Researcher: The site on this HIRAN domain-containing protein from Cytophagales combines a strand's exposed backbone, hydrophobic side chains and nearby charges. How can a nanobody cover the greasy parts while satisfying the polar ones?

The target is: MPKTSDSLILLECLVAGTTHRPGLREFEPQLKAGQRLALQREADSAYDDWAVKVLTEGAEPFWLGYLPEGHNETVARMLDAGFPLTGRLTHKAWEDEWLHLEIEVLMPR

The starting nanobody is: EVQLVESGGGLVQAGGSLRLFCAASGFTFSTAEMAWLRQAPGKRREWVAMILSGGRAYYADSVKDRFTISRDNAKNTVSLQMNSLKPEDTAIYFCAALTTSSGRIRYAKVHWGQGTQVTVSS

Here is the predicted structure of the unmutated complex.
């Protein structure tokens, strides 16, 4: 029974841009609530100086989308500073063609 | 207005010790997560240590077992004890605070101090 409150949670959000991920509908059954997610800084983005991609872990990561623009700066700056941040999938649900992926961004342990 | 003021920097010989302090104001200190970061010449700013509001501390591998972060909630200060200093520890050291936004989306906001110079000579 998890009782820890020692984890640093930096952001609770929906993954942005899931509707633009080719193959996500077919991949979605492999996603499990509670799984770890990788965060990848996209420092060279022409669209968002603070862009952070959200992906599955493993040898062949699946690109799920981005942290939401406007709420991603702290995470981006902490990733740039080398903090060991990860994501955790907390909930998934379909609304029509939109896959809602609720996640937390945290410093593990 | 959040304010973080670092002090305690200076010149020290390799193998020596130094203690940094950060005085904080303008937010609820006891519930904030506090950190130290550093920026060496020509390098990106990197994290050094973090202490959660509950007291759990985290350290970058490069300083683990040599540096100790601590906090004093009564004085609104965070400190960094640096032992066994090496020339590669030379950097500007910054205090940081993480505070939680209000509103529908809960997220942390980071605030930085101005920094204090630490120079370790061989």
């Amino acid at each position: 029974m998890p009782k820890t409150s020692d984890s640093l949670i930096l952001l609770e959000c929906l993954v942005a841009g899931t509707t633009h991920r080719p193959g996500l509908r077919e991949f979605e059954p492999q996603l499990k609530a509670g799984q770890r997610l990788a965060l990848q800084r996209e420092a060279d983005s022409a669209y968002d100086d603070w862009a952070v991609k959200v992906l599955t872990e493993g040898a062949e990561p699946f690109w799920l989308g981005y942290l939401p623009e406007g709420h991603n700066e702290t995470v981006a700056r902490m990733l740039d500073a080398g903090f060991p941040l990860t994501g955790r999938l907390t909930h998934k649900a379909w609304e029509d063609e939109w896959l809602h992926l609720e996640i937390e961004v945290l410093m593990p342990r | 207005e959040v304010q973080l003021v670092e002090s305690g920097g200076g010149l020290v010989q390799a193998g020596g010790s130094l203690r940094l302090f950060c005085a904080a104001s303008g937010f609820t200190f006891s519930t904030a997560e506090m950190a130290w970061l550093r920026q060496a010449p020509g390098k990106r700013r990197e994290w050094v240590a973090m202490i959660l509001s509950g007291g759990r501390a985290y350290y970058a591998d490069s300083v683990k077992d040599r540096f100790t972060i601590s906090r004093d909630n009564a004085k609104n200060t965070v400190s960094l004890q640096m032992n066994s200093l090496k020339p590669e520890d030379t950097a500007i050291y910054f205090c940081a605070a993480l505070t939680t936004s209000s509103g529908r989306i809960r997220y942390a906001k980071v605030h930085w101090g101005q920094g204090t110079q630490v120079t370790v000579s061989s």

Modeller: Every structure and binding effect here is a computed estimate, presumably reasonable but not measured. Numbering runs sequentially along each chain, without an antibody scheme.

In the starting model, the binder's CDR3 pairs with the target strand, with backbone hydrogen bonds from Arg106 to target Glu12 and from Ala108 to target Leu10. CDR2 and the framework cover target Leu8, Phe83 and Met107. Each candidate is built on and compared with the reference, the best design so far.

Researcher: What does tyrosine 107 to lysine do in CDR3?

Modeller: The predicted effect is strongly negative. Binder Tyr107 rests against target Leu11 and His71, and with lysine no reliable binding arrangement emerges. A flexible, charged chain is probably a poor substitute for a ring on that partly hydrophobic surface.

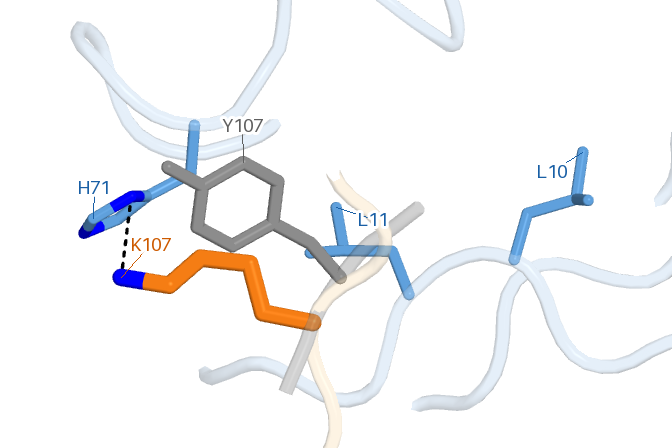
Tyrosine 107 to lysine, with the old side chain gray, the new one orange, and target Leu10, Leu11 and His71 blue. These views use one predicted model apiece and draw its polar contacts as dashes; some don't hold up in repeat predictions, and the text doesn't count them.

Researcher: And leucine 52 to phenylalanine, in CDR2?

Modeller: That candidate is predicted to bind much more weakly. The leucine touches target Asp6 and Leu8, while the variant cannot be placed with confidence. Both side chains are hydrophobic, so size or shape may be the difficulty.

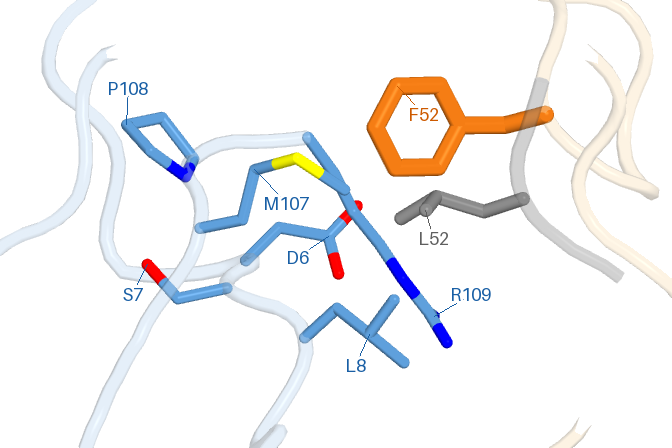
Leucine 52 to phenylalanine, with target Asp6, Leu8 and Arg109.

Researcher: What about glutamate 33 to asparagine in CDR1, with arginine 106 to tryptophan and alanine 108 to tyrosine in CDR3?

Modeller: It underperforms badly in silico, with no dependable pose. In the reference, binder Glu33 touches target Leu8, Arg106 forms a salt bridge with target Glu12, and Ala108 sits against target Leu10. Tryptophan cannot keep that bridge and tyrosine may crowd the strand, but their effects are not separated.

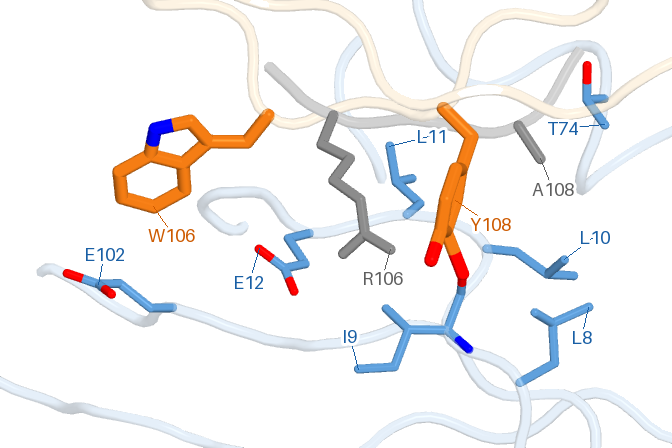
Alanine 108 to tyrosine and arginine 106 to tryptophan, with target Leu10, Glu12 and Thr74.

Researcher: How do leucine 52 to isoleucine, tyrosine 58 to tryptophan and arginine 106 to lysine fare?

Modeller: Together they are predicted to be very harmful, and the docking becomes uncertain. Tyr58, in the binder's CDR2, hydrogen-bonds to the backbone of target Asp6 and Arg109 and lies against target Met107. Tryptophan lacks its hydroxyl, isoleucine branches earlier than leucine, and lysine presents its charge differently from arginine. Keeping each chemical class is apparently not enough.

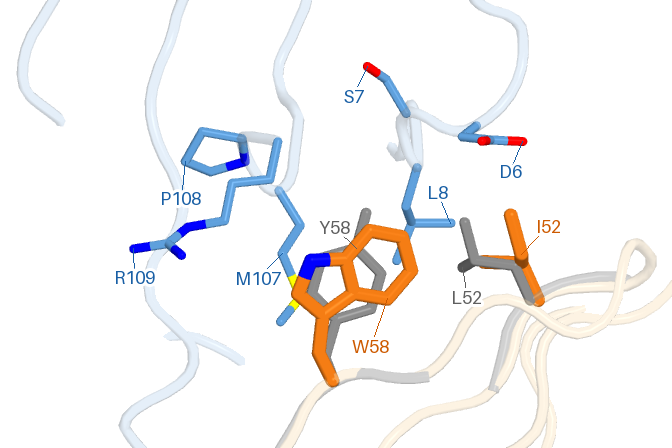
Tyrosine 58 to tryptophan and leucine 52 to isoleucine, laid onto the reference pose beside target Asp6, Leu8 and Arg109.

Researcher: Take leucine 52 to arginine, leucine 98 to isoleucine and alanine 108 to proline.

Modeller: Predicted binding is far weaker, with no convincing complex. Binder Leu98, in CDR3, normally contacts target Leu8 and Met78. Proline removes the backbone NH that binder Ala108 can offer for strand pairing, and arginine brings charge near target Leu8. Any of the three could contribute.

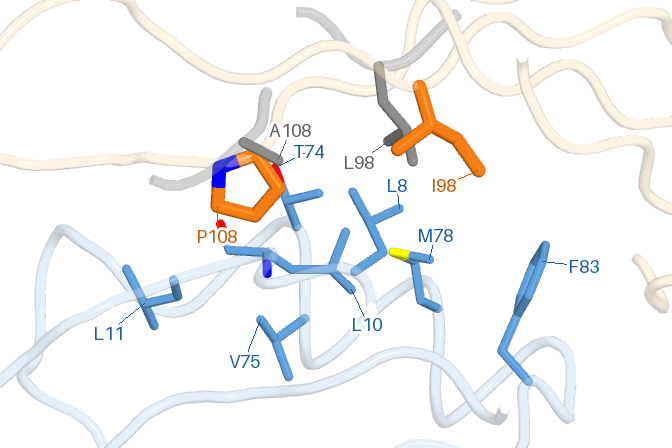
Alanine 108 to proline and leucine 98 to isoleucine, with target Leu8, Leu10, Thr74 and Met78.

Researcher: What happens with leucine 52 to tyrosine, isoleucine 105 to serine and lysine 109 to leucine?

Modeller: This candidate falls far below the reference in silico, and its placement is unresolved. In the reference CDR3, Ile105 leans on target His71, while Lys109 only grazes target Thr74. Given the phenylalanine result, the ring at binder position 52 is a plausible cause, though it is not isolated.

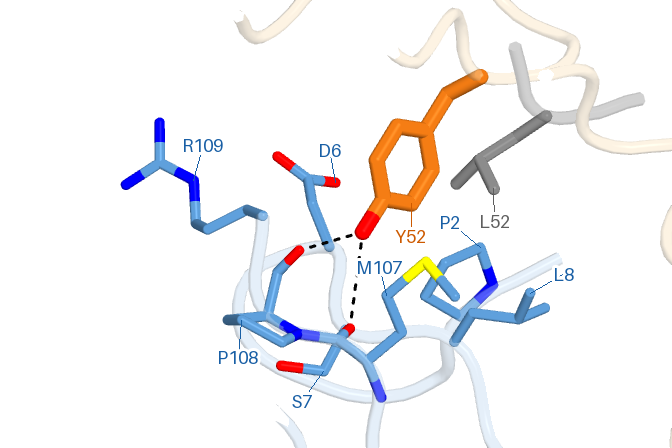
Leucine 52 to tyrosine, with target Asp6, Leu8 and Met107.

Researcher: And glutamate 33 to isoleucine alone?

Modeller: The predicted effect is sharply negative. Binder Glu33 lies against target Leu8, which might seem to invite a hydrophobic replacement, yet isoleucine yields no trustworthy pose. The contacts do not explain why.

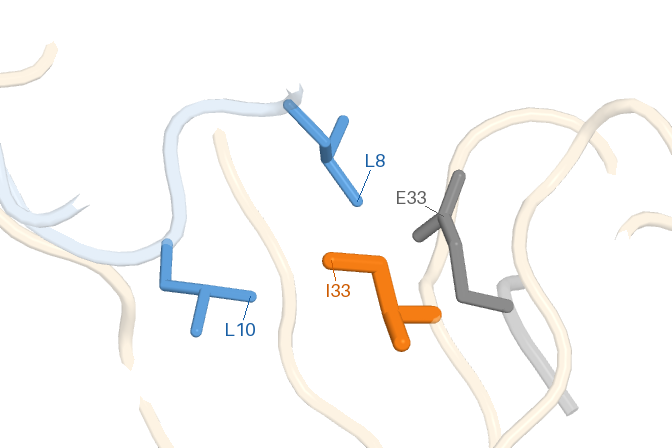
Glutamate 33 to isoleucine, with target Leu8 and Leu10.

Researcher: What of leucine 52 to glutamate, tyrosine 58 to histidine and tyrosine 107 to aspartate?

Modeller: The set is predicted to be severely harmful and leaves the binding mode unclear. It puts carboxylates where the binder covers target Leu8 and Leu11, one also near target Asp6. Burying those charges is probably costly, and histidine may not reach the backbone partners of binder Tyr58.

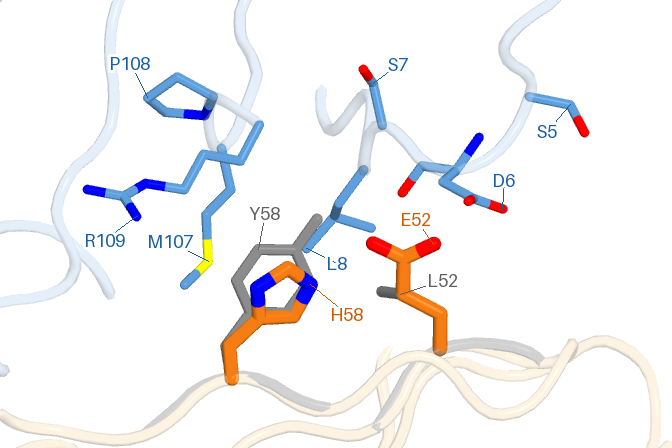
Tyrosine 58 to histidine and leucine 52 to glutamate, overlaid on the reference pose with target Asp6, Leu8 and Arg109.

Researcher: Consider leucine 52 to tyrosine, tyrosine 58 to glycine and arginine 106 to glycine.

Modeller: It is predicted to bind much more weakly, without a reliable pose. The glycines remove the ring lying on target Met107 and the salt bridge to target Glu12, and may loosen the backbone. The accompanying ring at binder position 52 prevents assigning blame.

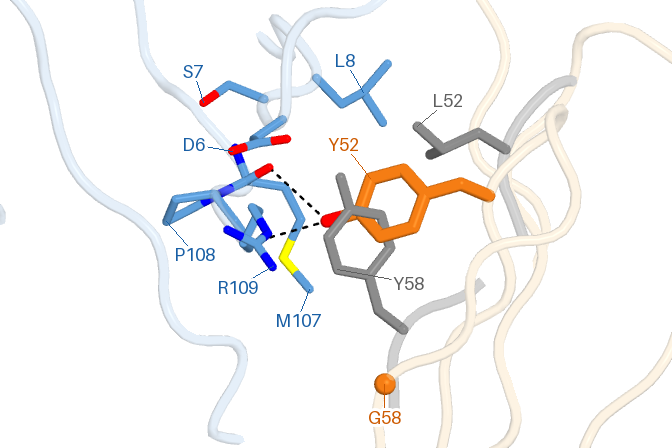
Leucine 52 to tyrosine and tyrosine 58 to glycine, with target Asp6, Leu8 and Met107.

Researcher: What does isoleucine 105 to serine do by itself?

Modeller: It is predicted to be harmless, about level with the reference, and is not carried forward. Serine gives up the contact with target His71, while binder Arg106 gains one with target Ile9. The isoleucine's packing therefore looks dispensable, and this edit alone is unlikely to explain the earlier triple containing it.

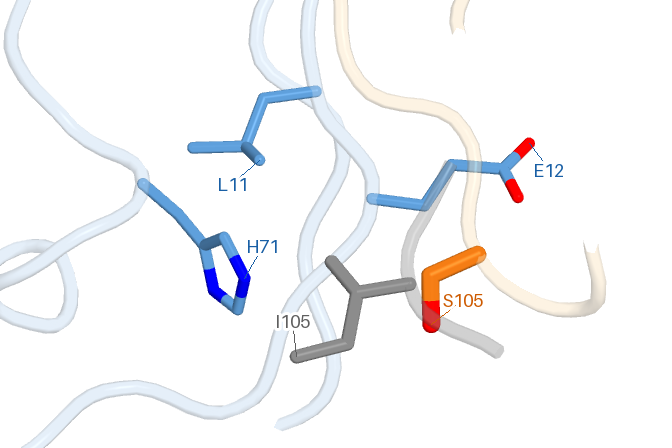
Isoleucine 105 to serine, with target Leu11, Glu12 and His71.

Researcher: How about methionine 50 to tyrosine, arginine 56 to asparagine and leucine 98 to valine?

Modeller: The candidate underperforms heavily in silico and has no well-defined placement. In the reference CDR2, Met50 contacts target Leu8 and Phe83, and Arg56 touches target Asp6. A rigid ring may fit worse than pliable methionine, and the two shorter side chains may lose reach.

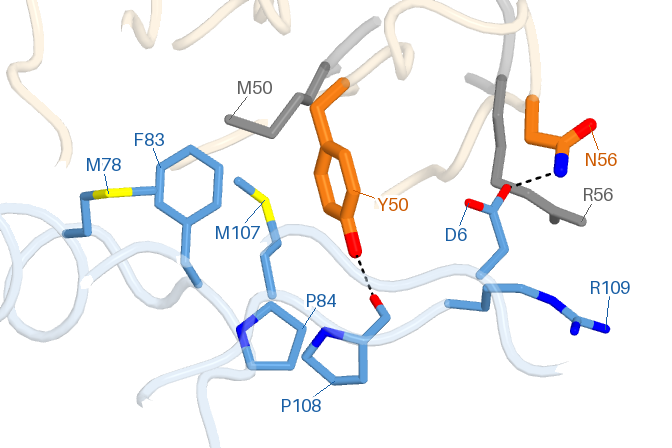
Methionine 50 to tyrosine and arginine 56 to asparagine, with target Asp6, Phe83 and Met107.

Researcher: And leucine 52 to phenylalanine, arginine 56 to glycine and alanine 108 to glycine?

Modeller: The predicted effect is strongly negative, with an uncertain complex. The glycines remove side chains that touch target Asp6 and Leu10. Whatever flexibility they add does not rescue the phenylalanine, which is already unfavorable alone.

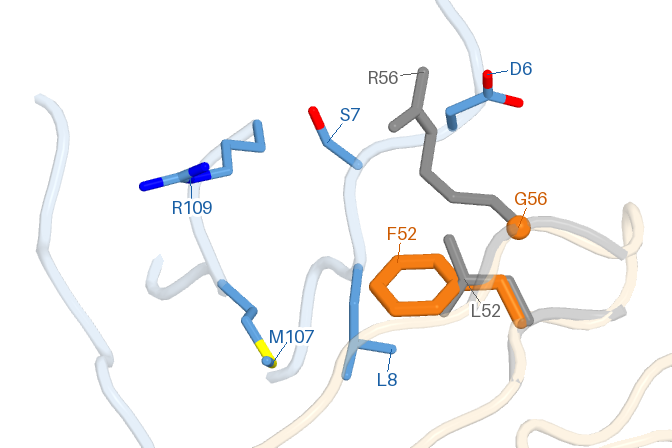
Leucine 52 to phenylalanine and arginine 56 to glycine, placed on the reference pose with target Asp6, Leu8 and Arg109.

Researcher: What does tyrosine 107 to phenylalanine do?

Modeller: It is predicted to bind more tightly and becomes the reference. The ring still meets target Leu11 and His71, suggesting that this spot favors an aromatic face and has no need of the hydroxyl.

The pose also shifts. Binder Arg44 gains a salt bridge with target Asp49, though it approaches the like charge of target Arg41. Binder Leu37 leaves target Phe83, and binder Trp47 loses its backbone bond to target Ala81 and its contact with target Pro84. The benefit may therefore not be purely local.

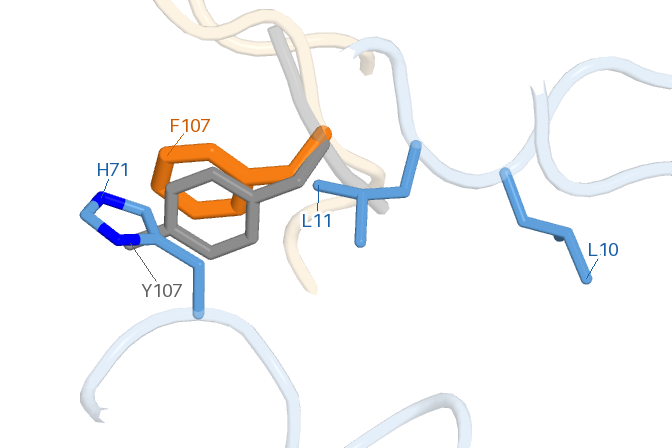
Tyrosine 107 to phenylalanine, with target Leu10, Leu11 and His71.

Researcher: On that reference, what about threonine 31 to phenylalanine in CDR1?

Modeller: It is predicted to be very harmful. Neither side chain makes lasting contact with the target, so the contacts offer no explanation. An effect on loop shape is conceivable.

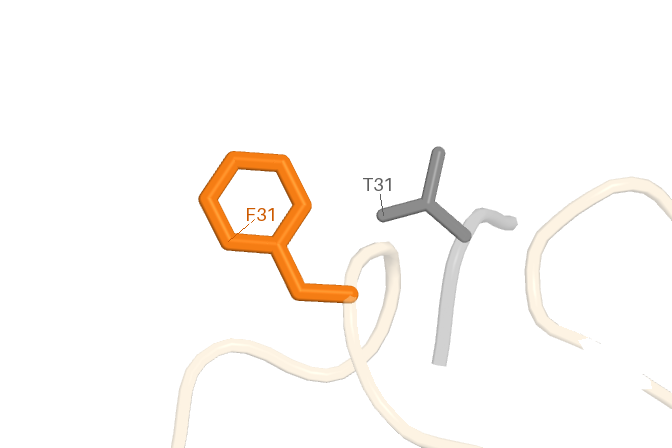
Threonine 31 to phenylalanine, with no target residue close enough to draw.

Researcher: Take glutamate 33 to tyrosine, leucine 52 to phenylalanine and tyrosine 58 to glutamine.

Modeller: Much weaker binding is predicted, and no credible pose appears. In the shifted reference, binder Glu33 still touches target Leu8, Leu52 meets target Arg109, and Tyr58 covers target Pro84, Met107 and Pro108, hydrogen-bonding to the last one's backbone. Losing that ring could matter, as could the added bulk at the other two positions.

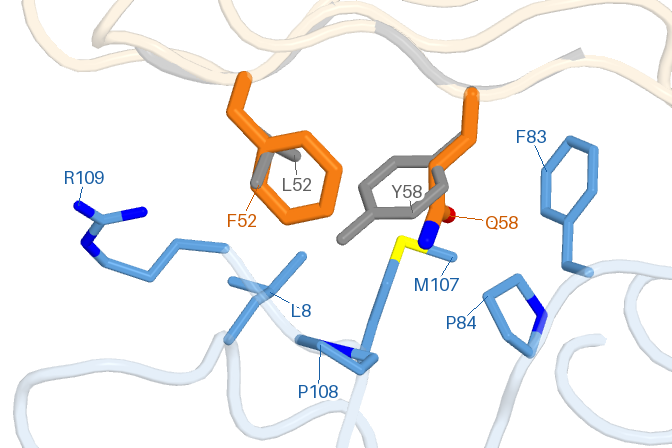
Tyrosine 58 to glutamine and leucine 52 to phenylalanine, laid onto the reference pose with target Pro84, Met107, Pro108 and Arg109.

Researcher: What happens with threonine 100 to tryptophan, serine 102 to glycine and lysine 109 to arginine, all in CDR3?

Modeller: This candidate greatly outperforms the reference in silico, and all three edits are carried forward. None of the old residues holds a steady target contact. The new Trp100 spreads across target Met1, Pro2, Ile9, Leu10, Leu11 and Glu12, while binder Gly102 and Arg109 remain unengaged. Binder Ile105 also gains target Pro68, and Ala108 gains target Met1. The broad indole probably helps by burying surface along the strand, although no candidate isolates it.

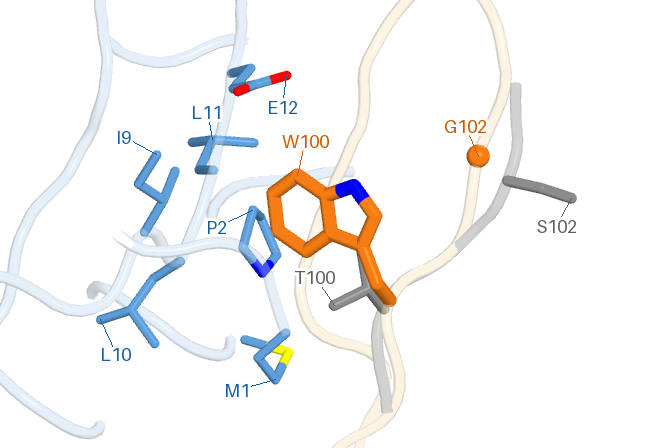
Threonine 100 to tryptophan and serine 102 to glycine, with target Met1, Pro2 and Ile9 through Glu12.

Researcher: And leucine 98 to tyrosine?

Modeller: The predicted effect is strongly negative, so the reference stays. Binder Leu98 now touches target Met1, whereas tyrosine meets target Thr74 and Met78 and the pose moves. Binder Met50 and Leu52 gain target Leu8, but Glu33 loses target Met1, and Arg44 loses both its salt bridge to target Asp49 and its contact with target Trp50. The larger ring seems to make its contacts at the expense of the wider fit.

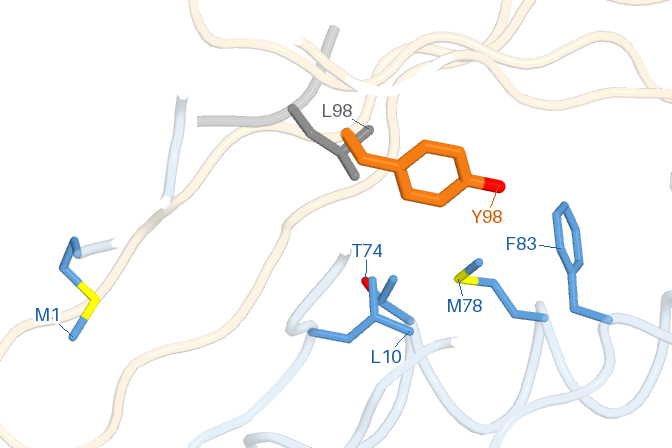
Leucine 98 to tyrosine, with target Met1, Thr74 and Met78.

Researcher: Which design comes out best overall?

Modeller: The one carrying Trp100, Gly102, Phe107 and Arg109. It is predicted to bind far more tightly than the start, with a confidently modelled interface.

Its sequence is: EVQLVESGGGLVQAGGSLRLFCAASGFTFSTAEMAWLRQAPGKRREWVAMILSGGRAYYADSVKDRFTISRDNAKNTVSLQMNSLKPEDTAIYFCAALTWSGGRIRFARVHWGQGTQVTVSS

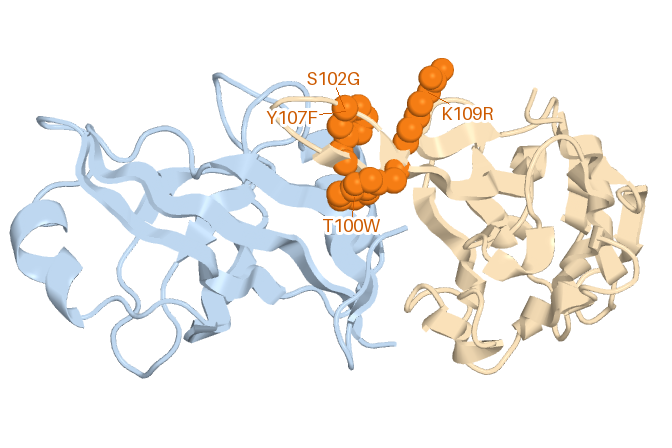
The whole final complex, with the target pale blue, the binder pale orange and side chains that differ from the start as orange spheres.

Researcher: So what does this target want from a binder?

Modeller: The predictions favor a CDR3 paired with the target strand through a small Ala108 and through Arg106, whose charge complements target Glu12. Around that pairing they favor aromatic surfaces, with Phe107 against target His71 and, probably, Trp100 across the target's strand and N-terminus.

Elsewhere, the preferred model covers target Phe83 with binder Trp47, Met50 and Tyr58, the last also hydrogen-bonding to target Pro108. In the framework, Arg44 and Arg45 form salt bridges with target Asp49 and Glu73, and Asp61 makes a backbone bond to target Ala81.

The predictions also favor keeping binder Thr31, Glu33 and the leucines at 52 and 98, while position 105 tolerates serine in the starting design. They argue against rings at 31, 52 and 98 and against charge at 107. Replacing Met50, Tyr58, Arg106 or Ala108 also looks risky, though that evidence comes only from combined edits.